The target is the tRNA threonylcarbamoyladenosine biosynthesis protein TsaE from Clostridia, or possibly one domain of it.

Target sequence: MREIRTYSEKETEQLGKKIGKLAWPGMIILLRGDLGTGKTVLTRGIARGLGIDEPITSPTYTLLHQYIGRLPLYHFDIYRLTDPEEMYDLDYEEFFYGQGVSVVEWPERMEDLGPHEYLEIRIGKNLDHEGEERIIRIKPVGEEYKKFAKDLMDI

Starting minibinder: SEEEEYKKALRKIKKQIKEFIRAAKEYPEYFKNPNVEDFIKRRLRNLAYFKAKRFGFSEEIEEELFQEALEIYKELKQ

Predicted structure:
């Protein structure tokens, strides 16, 4: 697990851009953190790293937005999920195990339907720094994700 | 029926295999690792597992689905 501190939305977005530039087909990213911590800012960064210039908004009501860059970006926000089996209505396994990059906000709502290998990113606020500092913890799960996390930190 | 759900699952897995092979050819730098075969096989194992969980397949049927997915992969990668 690695820890990164950012001190502005611009810095959080730049981290996302590094992730998007390094992303490979079928990558699954799980974003954890409370409302307002910057999950969508990080996702916008990832989109920019994939060459996507469209506005990025969280799909809280629609559950999934799709974008086309050098890889497809599948942005899930499953905050409203009340039963994990609702994921089947999305055919979510076709996105997770396809060729795009999946970014999932509120992944705990999936329970045991969640992936076995992934990059977990947890974003928290540090109130000691006027509320602008973010503490971002990156936990790779699986061999390919461990290599990715190492490459990310070497940039 | 269970047979119809199995055929649907396998058809969807075949589509995903085709798309993944195409993407892997377009991004060879990441997939030059000699273990790329193991990565693809683990994804196929996960696909069979989650499809079996979705449709209530037994462990025997899940394994059959995985083995058929492997055969499709072997055919298409040639």
């Amino acid at each position: 697990m690695r820890e990164i501190r950012t001190y502005s939305e611009k810095e959080t977005e730049q981290l996302g851009k590094k992730i998007g530039k390094l992303a490979w087909p079928g990558m699954i990213i799980l974003l954890r953190g409370d409302l307002g911590t910057g999950k969508t800012v990080l996702t916008r960064g990832i989109a920019r790293g994939l060459g996507i210039d469209e506005p990025i908004t969280s799909p809280t009501y629609t559950l999934l937005h799709q974008y086309i860059g050098r890889l497809p970006l599948y942005h899930f926000d499953i905050y409203r999920l009340t039963d994990p089996e609702e994921m089947y209505d999305l055919d979510y396994e076709e996105f997770f195990y396809g060729q795009g990059v999946s970014v999932v906000e509120w992944p705990e709502r999936m329970e045991d339907l969640g992936p076995h290998e992934y990059l977990e990113i947890r974003i928290g606020k540090n109130l000691d720094h006027e509320g602008e500092e973010r503490i971002i913890r990156i936990k790779p799960v699986g061999e390919e994700y461990k290599k990715f996390a190492k490459d990310l930190m070497d940039i | 029926s269970e047979e119809e759900e199995y055929k649907k699952a396998l058809r969807k897995i075949k589509k995903q295999i085709k798309e993944f092979i195409r993407a892997a050819k377009e991004y060879p730098e990441y997939f030059k690792n000699p273990n790329v075969e193991d990565f693809i096989k683990r994804r196929l194992r996960n696909l069979a597992y989650f499809k079996a969980k979705r449709f209530g397949f037994s462990e025997e049927i899940e394994e059959e689905l995985f083995q058929e997915a492997l055969e499709i992969y072997k055919e298409l990668k040639q």

All structures and binding changes here are computed predictions, not measurements.

The first candidate changes binder loop residue F31->Y and is predicted to bind more weakly. Both rings rest on target P25, and the new hydroxyl adds a hydrogen bond to that proline's backbone. The contacts do not explain the loss, and the starting sequence remains the working design.

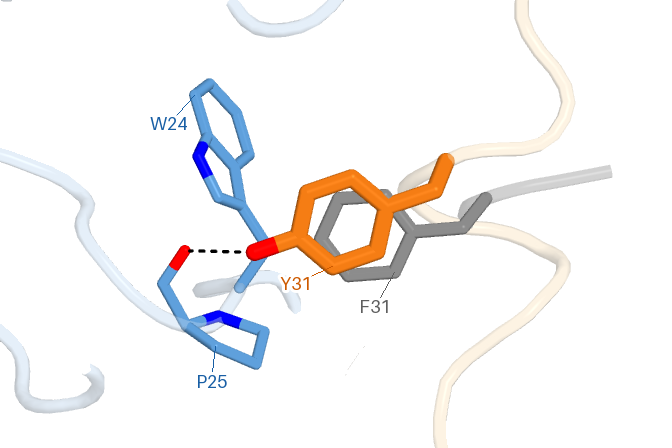
F31->Y near target W24 and P25, with the old side chain gray, the new one orange and target residues blue. Dashes in these pictures mark polar contacts in a single prediction; the text follows the consensus of the predictions, so the two can differ.

Combining Y30->L, F31->Y and N33->Y in the same loop also weakens predicted binding. Originally, Y30 lies against target W24, F31 against target P25, and N33 grazes target K147. The candidate cannot be placed reliably, so the three effects stay unresolved.

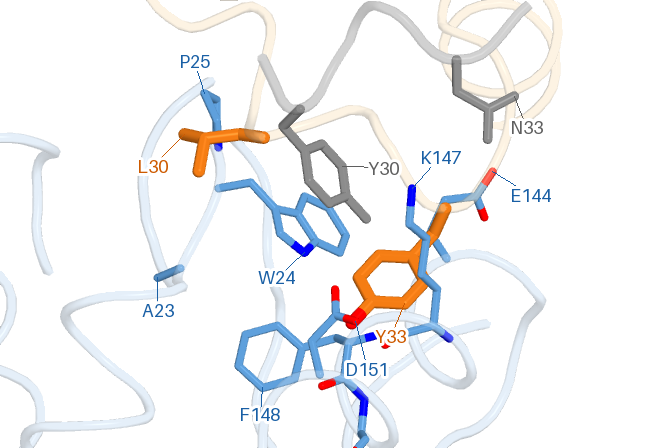
Y30->L and N33->Y, laid onto the earlier pose, near target W24, P25, E144 and K147.

With R54->M in helix 2, the binder is predicted to bind much more weakly. The arginine packs against target Y88, hydrogen-bonds to its backbone and forms salt bridges with target D91 and E93. Methionine offers length without charge or hydrogen-bond donors, which probably explains why no dependable pose emerges.

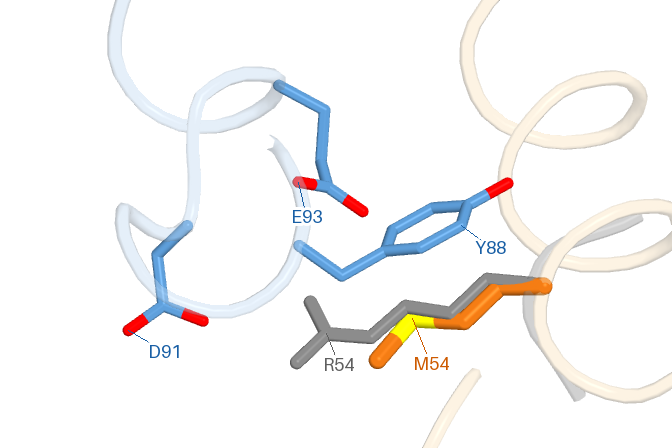
R54->M beside target Y88, D91 and E93.

N33->Y alone is predicted to bind more tightly. Where asparagine only brushed target K147, tyrosine hydrogen-bonds to target W24 and packs against it and E144. The larger ring appears to cover surface that the loop had left unused. This becomes the working design.

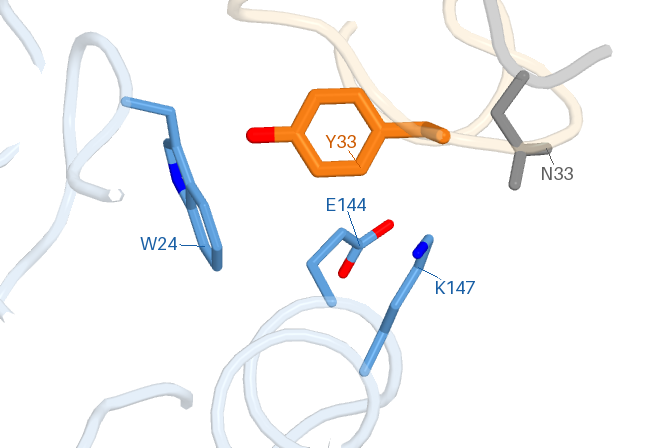
N33->Y with target W24, E144 and K147.

Next come F20->Y in helix 1 and R54->S, and predicted binding falls sharply, leaving the pose uncertain. F20 had rested on target Q99. Its share of the loss is unknown, but serine, like methionine, cannot replace the salt bridges from R54 to target D91 and E93.

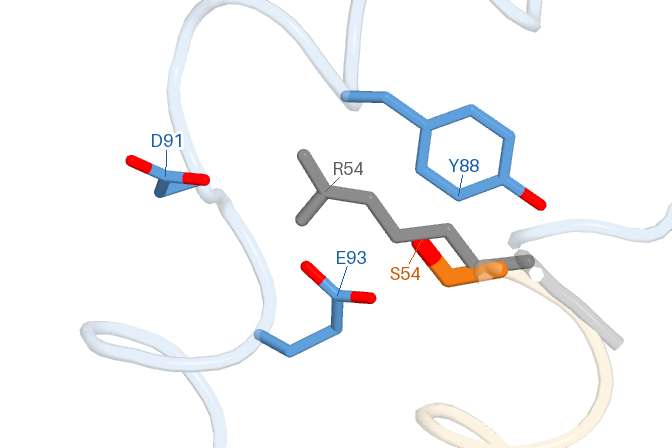
R54->S, laid onto the earlier pose, near target Y88, D91 and E93.

The F31->A candidate is predicted to bind far more weakly, with no trustworthy placement. Aromatic rings stack well on proline, and a methyl group probably leaves too much of target P25 uncovered.

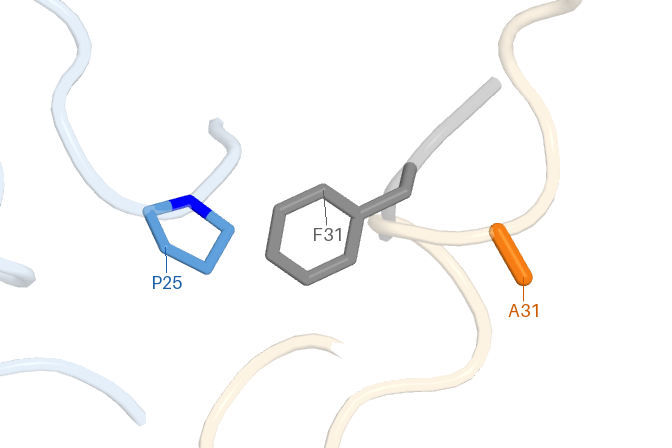
F31->A, laid onto the earlier pose, beside target P25.

K53->Y, in helix 2, brings a large drop in predicted binding. Lysine packs along target D112 and L113 and pairs its charge with D112. The new pose is unreliable, but a rigid, neutral ring seems a poor substitute beside this acid.

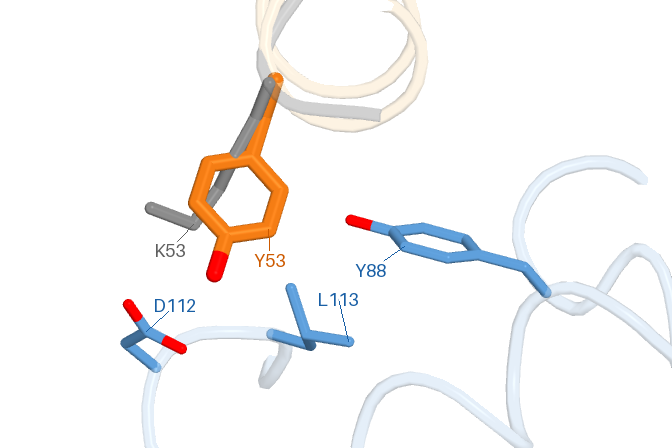
K53->Y, laid onto the earlier pose, near target Y88, D112 and L113.

Changing F50->V, also in helix 2, tightens predicted binding. Phenylalanine touched target Y97, L113 and H116, whereas valine meets target Y92 and E93. Binder L47 and K51 now pack against target E93 too, suggesting that the smaller side chain lets the helix settle closer there. V50 joins Y33 in the working design.

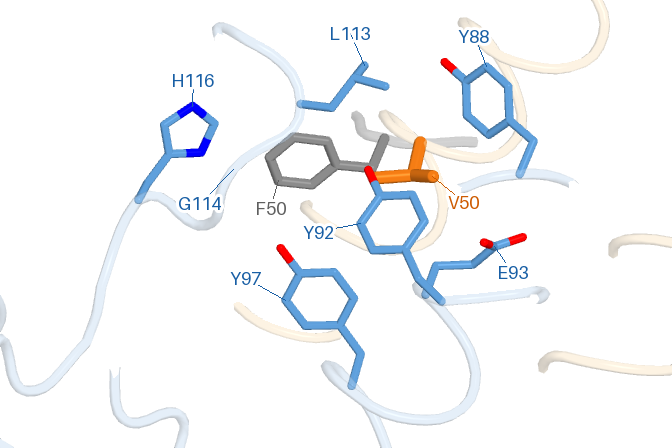
F50->V among target Y92, E93, Y97, L113 and H116.

A candidate with K8->I, Y33->N and V50->F is predicted to bind much more weakly and has no clear pose. K8, in helix 1, had no lasting contact with the target. The other changes undo both earlier gains, removing the tyrosine from target W24, E144 and K147 and the valine from target Y92 and E93. That may be enough, though I8 could contribute.

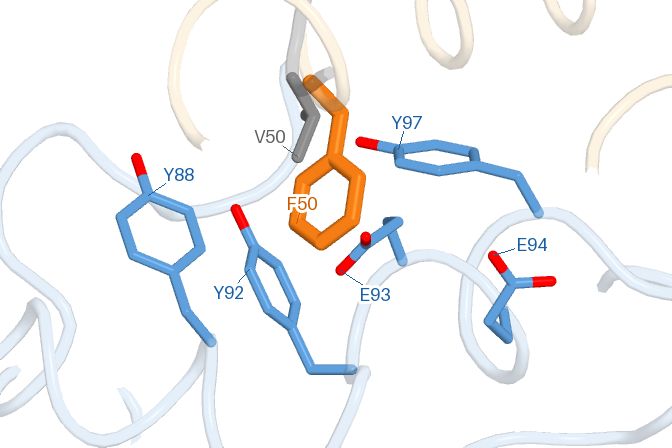
V50->F, laid onto the earlier pose, near target Y92, E93 and Y97.

For the loop change N35->P, the prediction is weaker binding. Asparagine only skimmed target E144, and proline makes no steady contact. However, binder Y33 loses its packing on target W24, and binder Y30 its packing on target R70, so proline's restricted backbone may shift the loop.

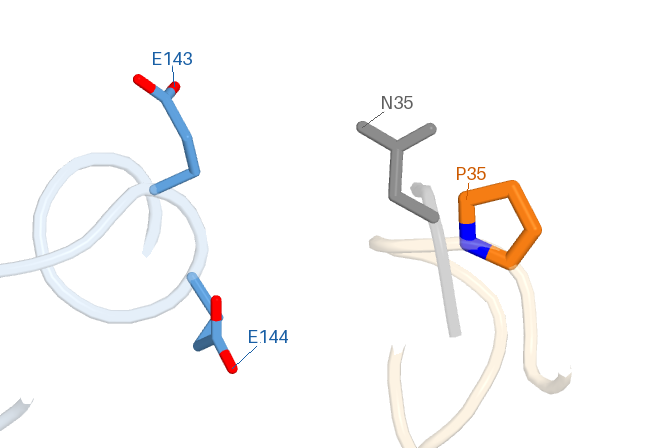
N35->P near target E143 and E144.

Together, F31->Y, F39->L and V50->T are predicted to bind far more weakly. The original residues cover target P25, target W24 and E144, and target Y92 and E93, respectively. Leucine removes a ring from helix 2 and threonine makes position 50 more polar, but the pose is doubtful and no single cause can be assigned.

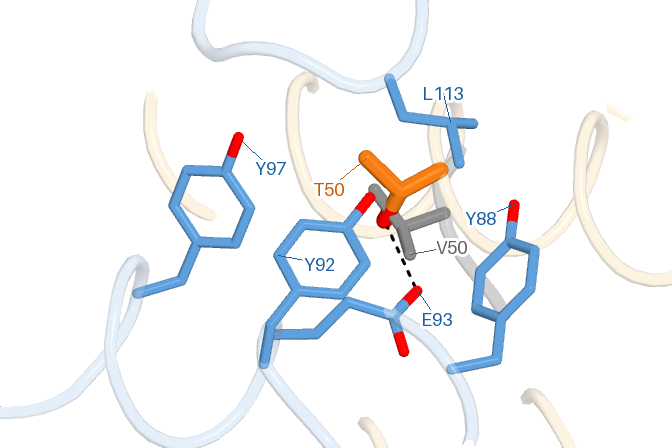
V50->T among target Y88, Y92, E93, Y97 and L113.

With F20->N, F39->H and N46->E, the binder is predicted to bind much more tightly. N20 hydrogen-bonds to target Q99, which phenylalanine scarcely reached. H39 trades packing on target W24 and E144 for a hydrogen bond to the target P25 backbone. In helix 2, N46 already packed on target Y97 and hydrogen-bonded to target H116; the longer glutamate packs against and hydrogen-bonds to both, reaching the H116 backbone as well. Better-matched polar groups may explain the gain, though no change can be credited alone. All three enter the working design.

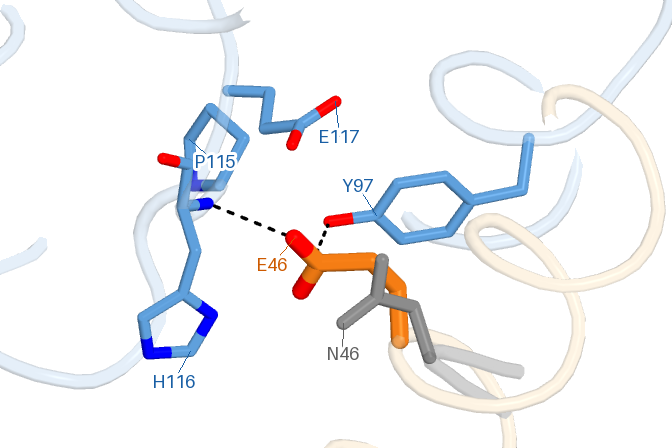
N46->E with target Y97, P115, H116 and E117.

Pairing Q16->L in helix 1 with F31->Y gives tighter predicted binding. Leucine replaces glutamine's hydrogen bonds to target E94 with packing, while Y31 stays on target P25. Binder K12 gains a salt bridge to target E94, and binder N20 switches from target Q99 to the Y97 backbone. Since F31->Y was unfavorable alone, the benefit may come from L16, but the surrounding sequence has changed too. Both are carried forward.

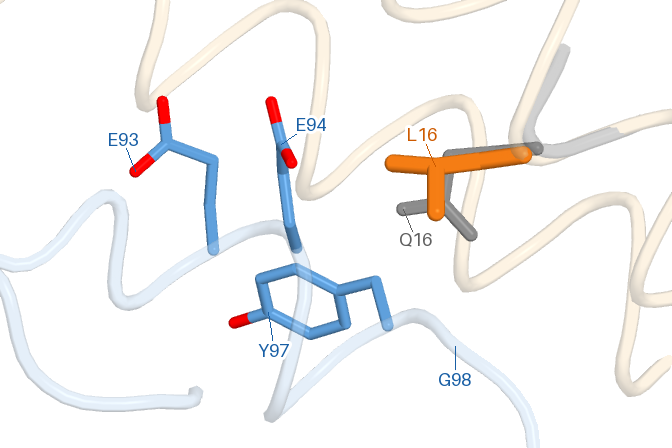
Q16->L near target E93, E94, Y97 and G98.

R43->A, in helix 2, is predicted to bind more weakly. Arginine hydrogen-bonds to the backbone of target G26, F96, Y97 and G98, while alanine hardly reaches Y97. Binder E46 also loses its hydrogen bond to target Y97. This stretch of backbone seems to suit a long hydrogen-bond donor.

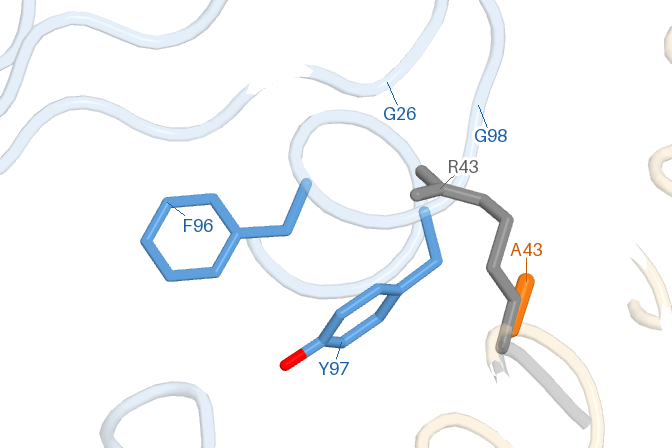
R43->A beside target G26, F96, Y97 and G98.

After Y30->I, predicted binding is far weaker. The loop tyrosine now spans target P25, R70 and L71, and isoleucine keeps only P25. The shorter, branched side chain apparently cannot bridge the two target loops.

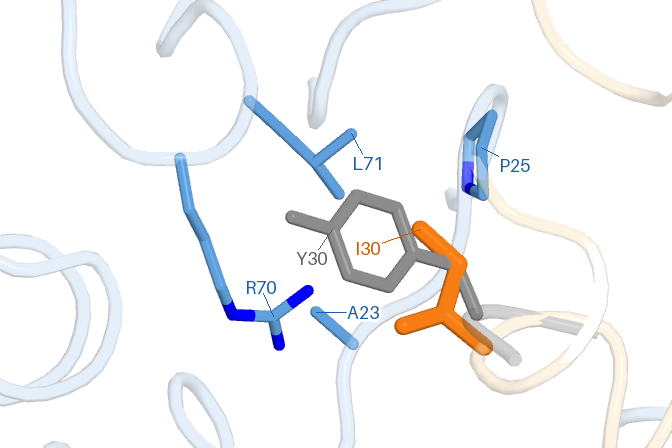
Y30->I with target A23, P25, R70 and L71.

The charge reversal E46->K is predicted to bind much more weakly. Lysine still packs on target Y97 and H116 and hydrogen-bonds to H116, but it loses the bond to Y97 and swaps the H116 backbone for that of target G114. Binder Y49 also loses its hold on target D112 and H116. The site appears to prefer an acceptor such as a carboxylate.

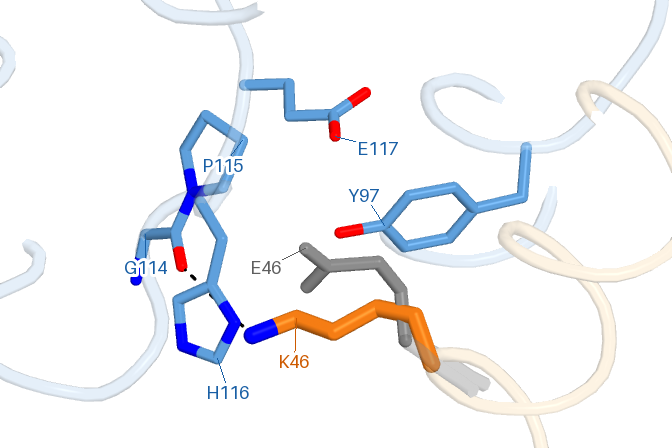
E46->K near target Y97, G114, H116 and E117.

R42->N together with E46->K likewise leaves predicted binding far below the working design. In helix 2, R42 forms salt bridges with target E117 and E144, whereas asparagine keeps only uncharged contact with E117. K46 again lacks the hydrogen bond to target Y97. Because E46->K is so costly by itself, the effect of N42 is unclear.

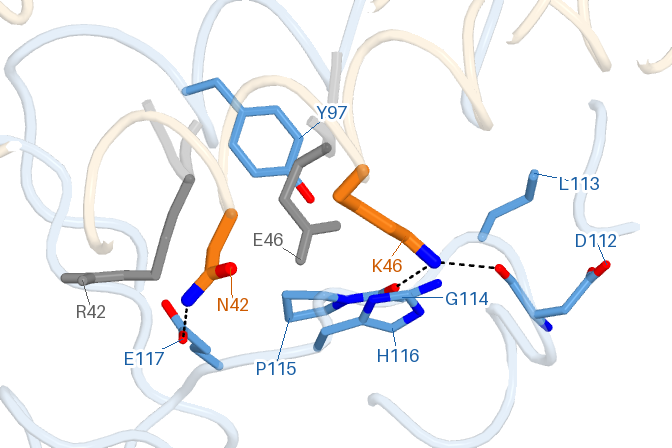
E46->K and R42->N near target Y97, D112, H116 and E117.

The combination A23->L, Y33->F and V50->M is predicted to bind far more weakly. In helix 1, L23 adds target Q99 to alanine's contact with target P25. Y33 had packed on target L22, W24, E144, K147, F148 and D151, hydrogen-bonding to D151; phenylalanine retains only packing on K147 and D151. M50 leaves target Y92 and E93 for Y97. The missing hydroxyl and the extra bulk are both plausible causes.

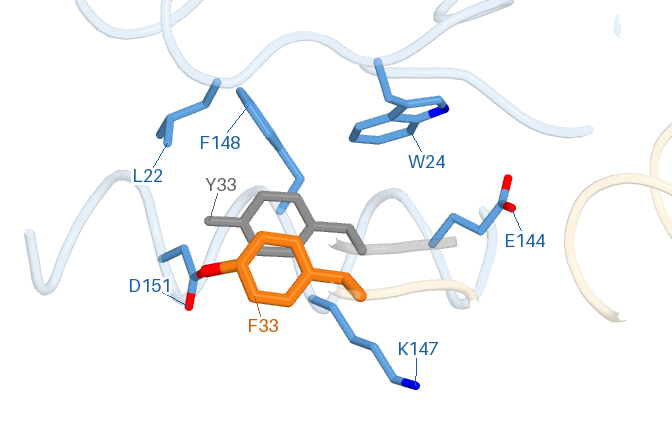
Y33->F among target L22, W24, E144, K147, F148 and D151.

With K12->R, L16->F and V50->E, predicted binding drops steeply and the placement becomes uncertain. Both helix 1 positions had engaged target E94, by salt bridge and packing respectively. Glutamate at 50 would put a negative charge beside target E93, a likely penalty that cannot be separated from the other changes.

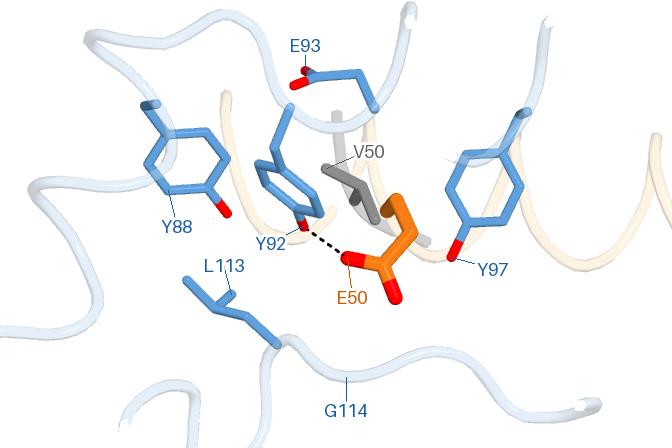
V50->E near target Y88, Y92, E93 and Y97.

The best design carries Q16->L, F20->N, F31->Y, N33->Y, F39->H, N46->E and F50->V. It has a confidently modelled interface and is predicted to bind much more tightly than the start.

Final sequence: SEEEEYKKALRKIKKLIKENIRAAKEYPEYYKYPNVEDHIKRRLRELAYVKAKRFGFSEEIEEELFQEALEIYKELKQ

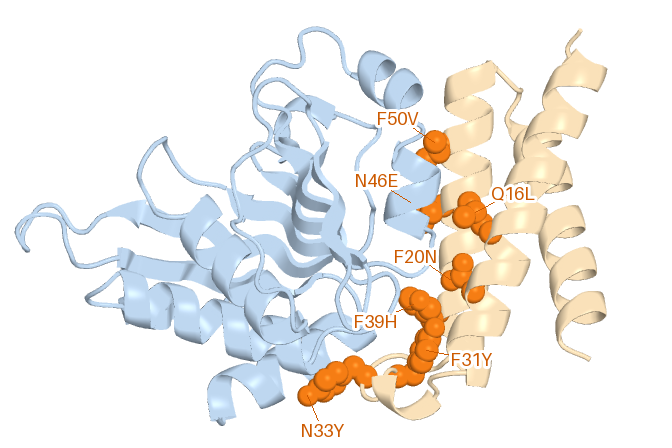
The final complex, with the target pale blue, the binder pale orange and the changed side chains as orange spheres.

The predictions favor a binder whose loop lays aromatic rings over the target surface around W24 and P25. Binder position 30 needs enough reach for target R70 and L71, position 31 a ring on target P25, and position 33 a tyrosine extending from target W24 toward D151. Shrinking these residues, or putting proline at 35, is disfavored.

Along helix 2, the predictions favor R54 against target D91 and E93, K53 beside target D112, and R43 bonding to the target backbone around Y97. Between them, position 46 does better with glutamate than lysine facing target Y97 and H116, and position 50 with compact valine than phenylalanine against target Y92 and E93. L16, N20 and H39 belong to the favored combination but are supported only as parts of grouped changes. The main things to avoid are stripping the positive charge from 53 or 54, shortening 43 and reversing the charge at 46.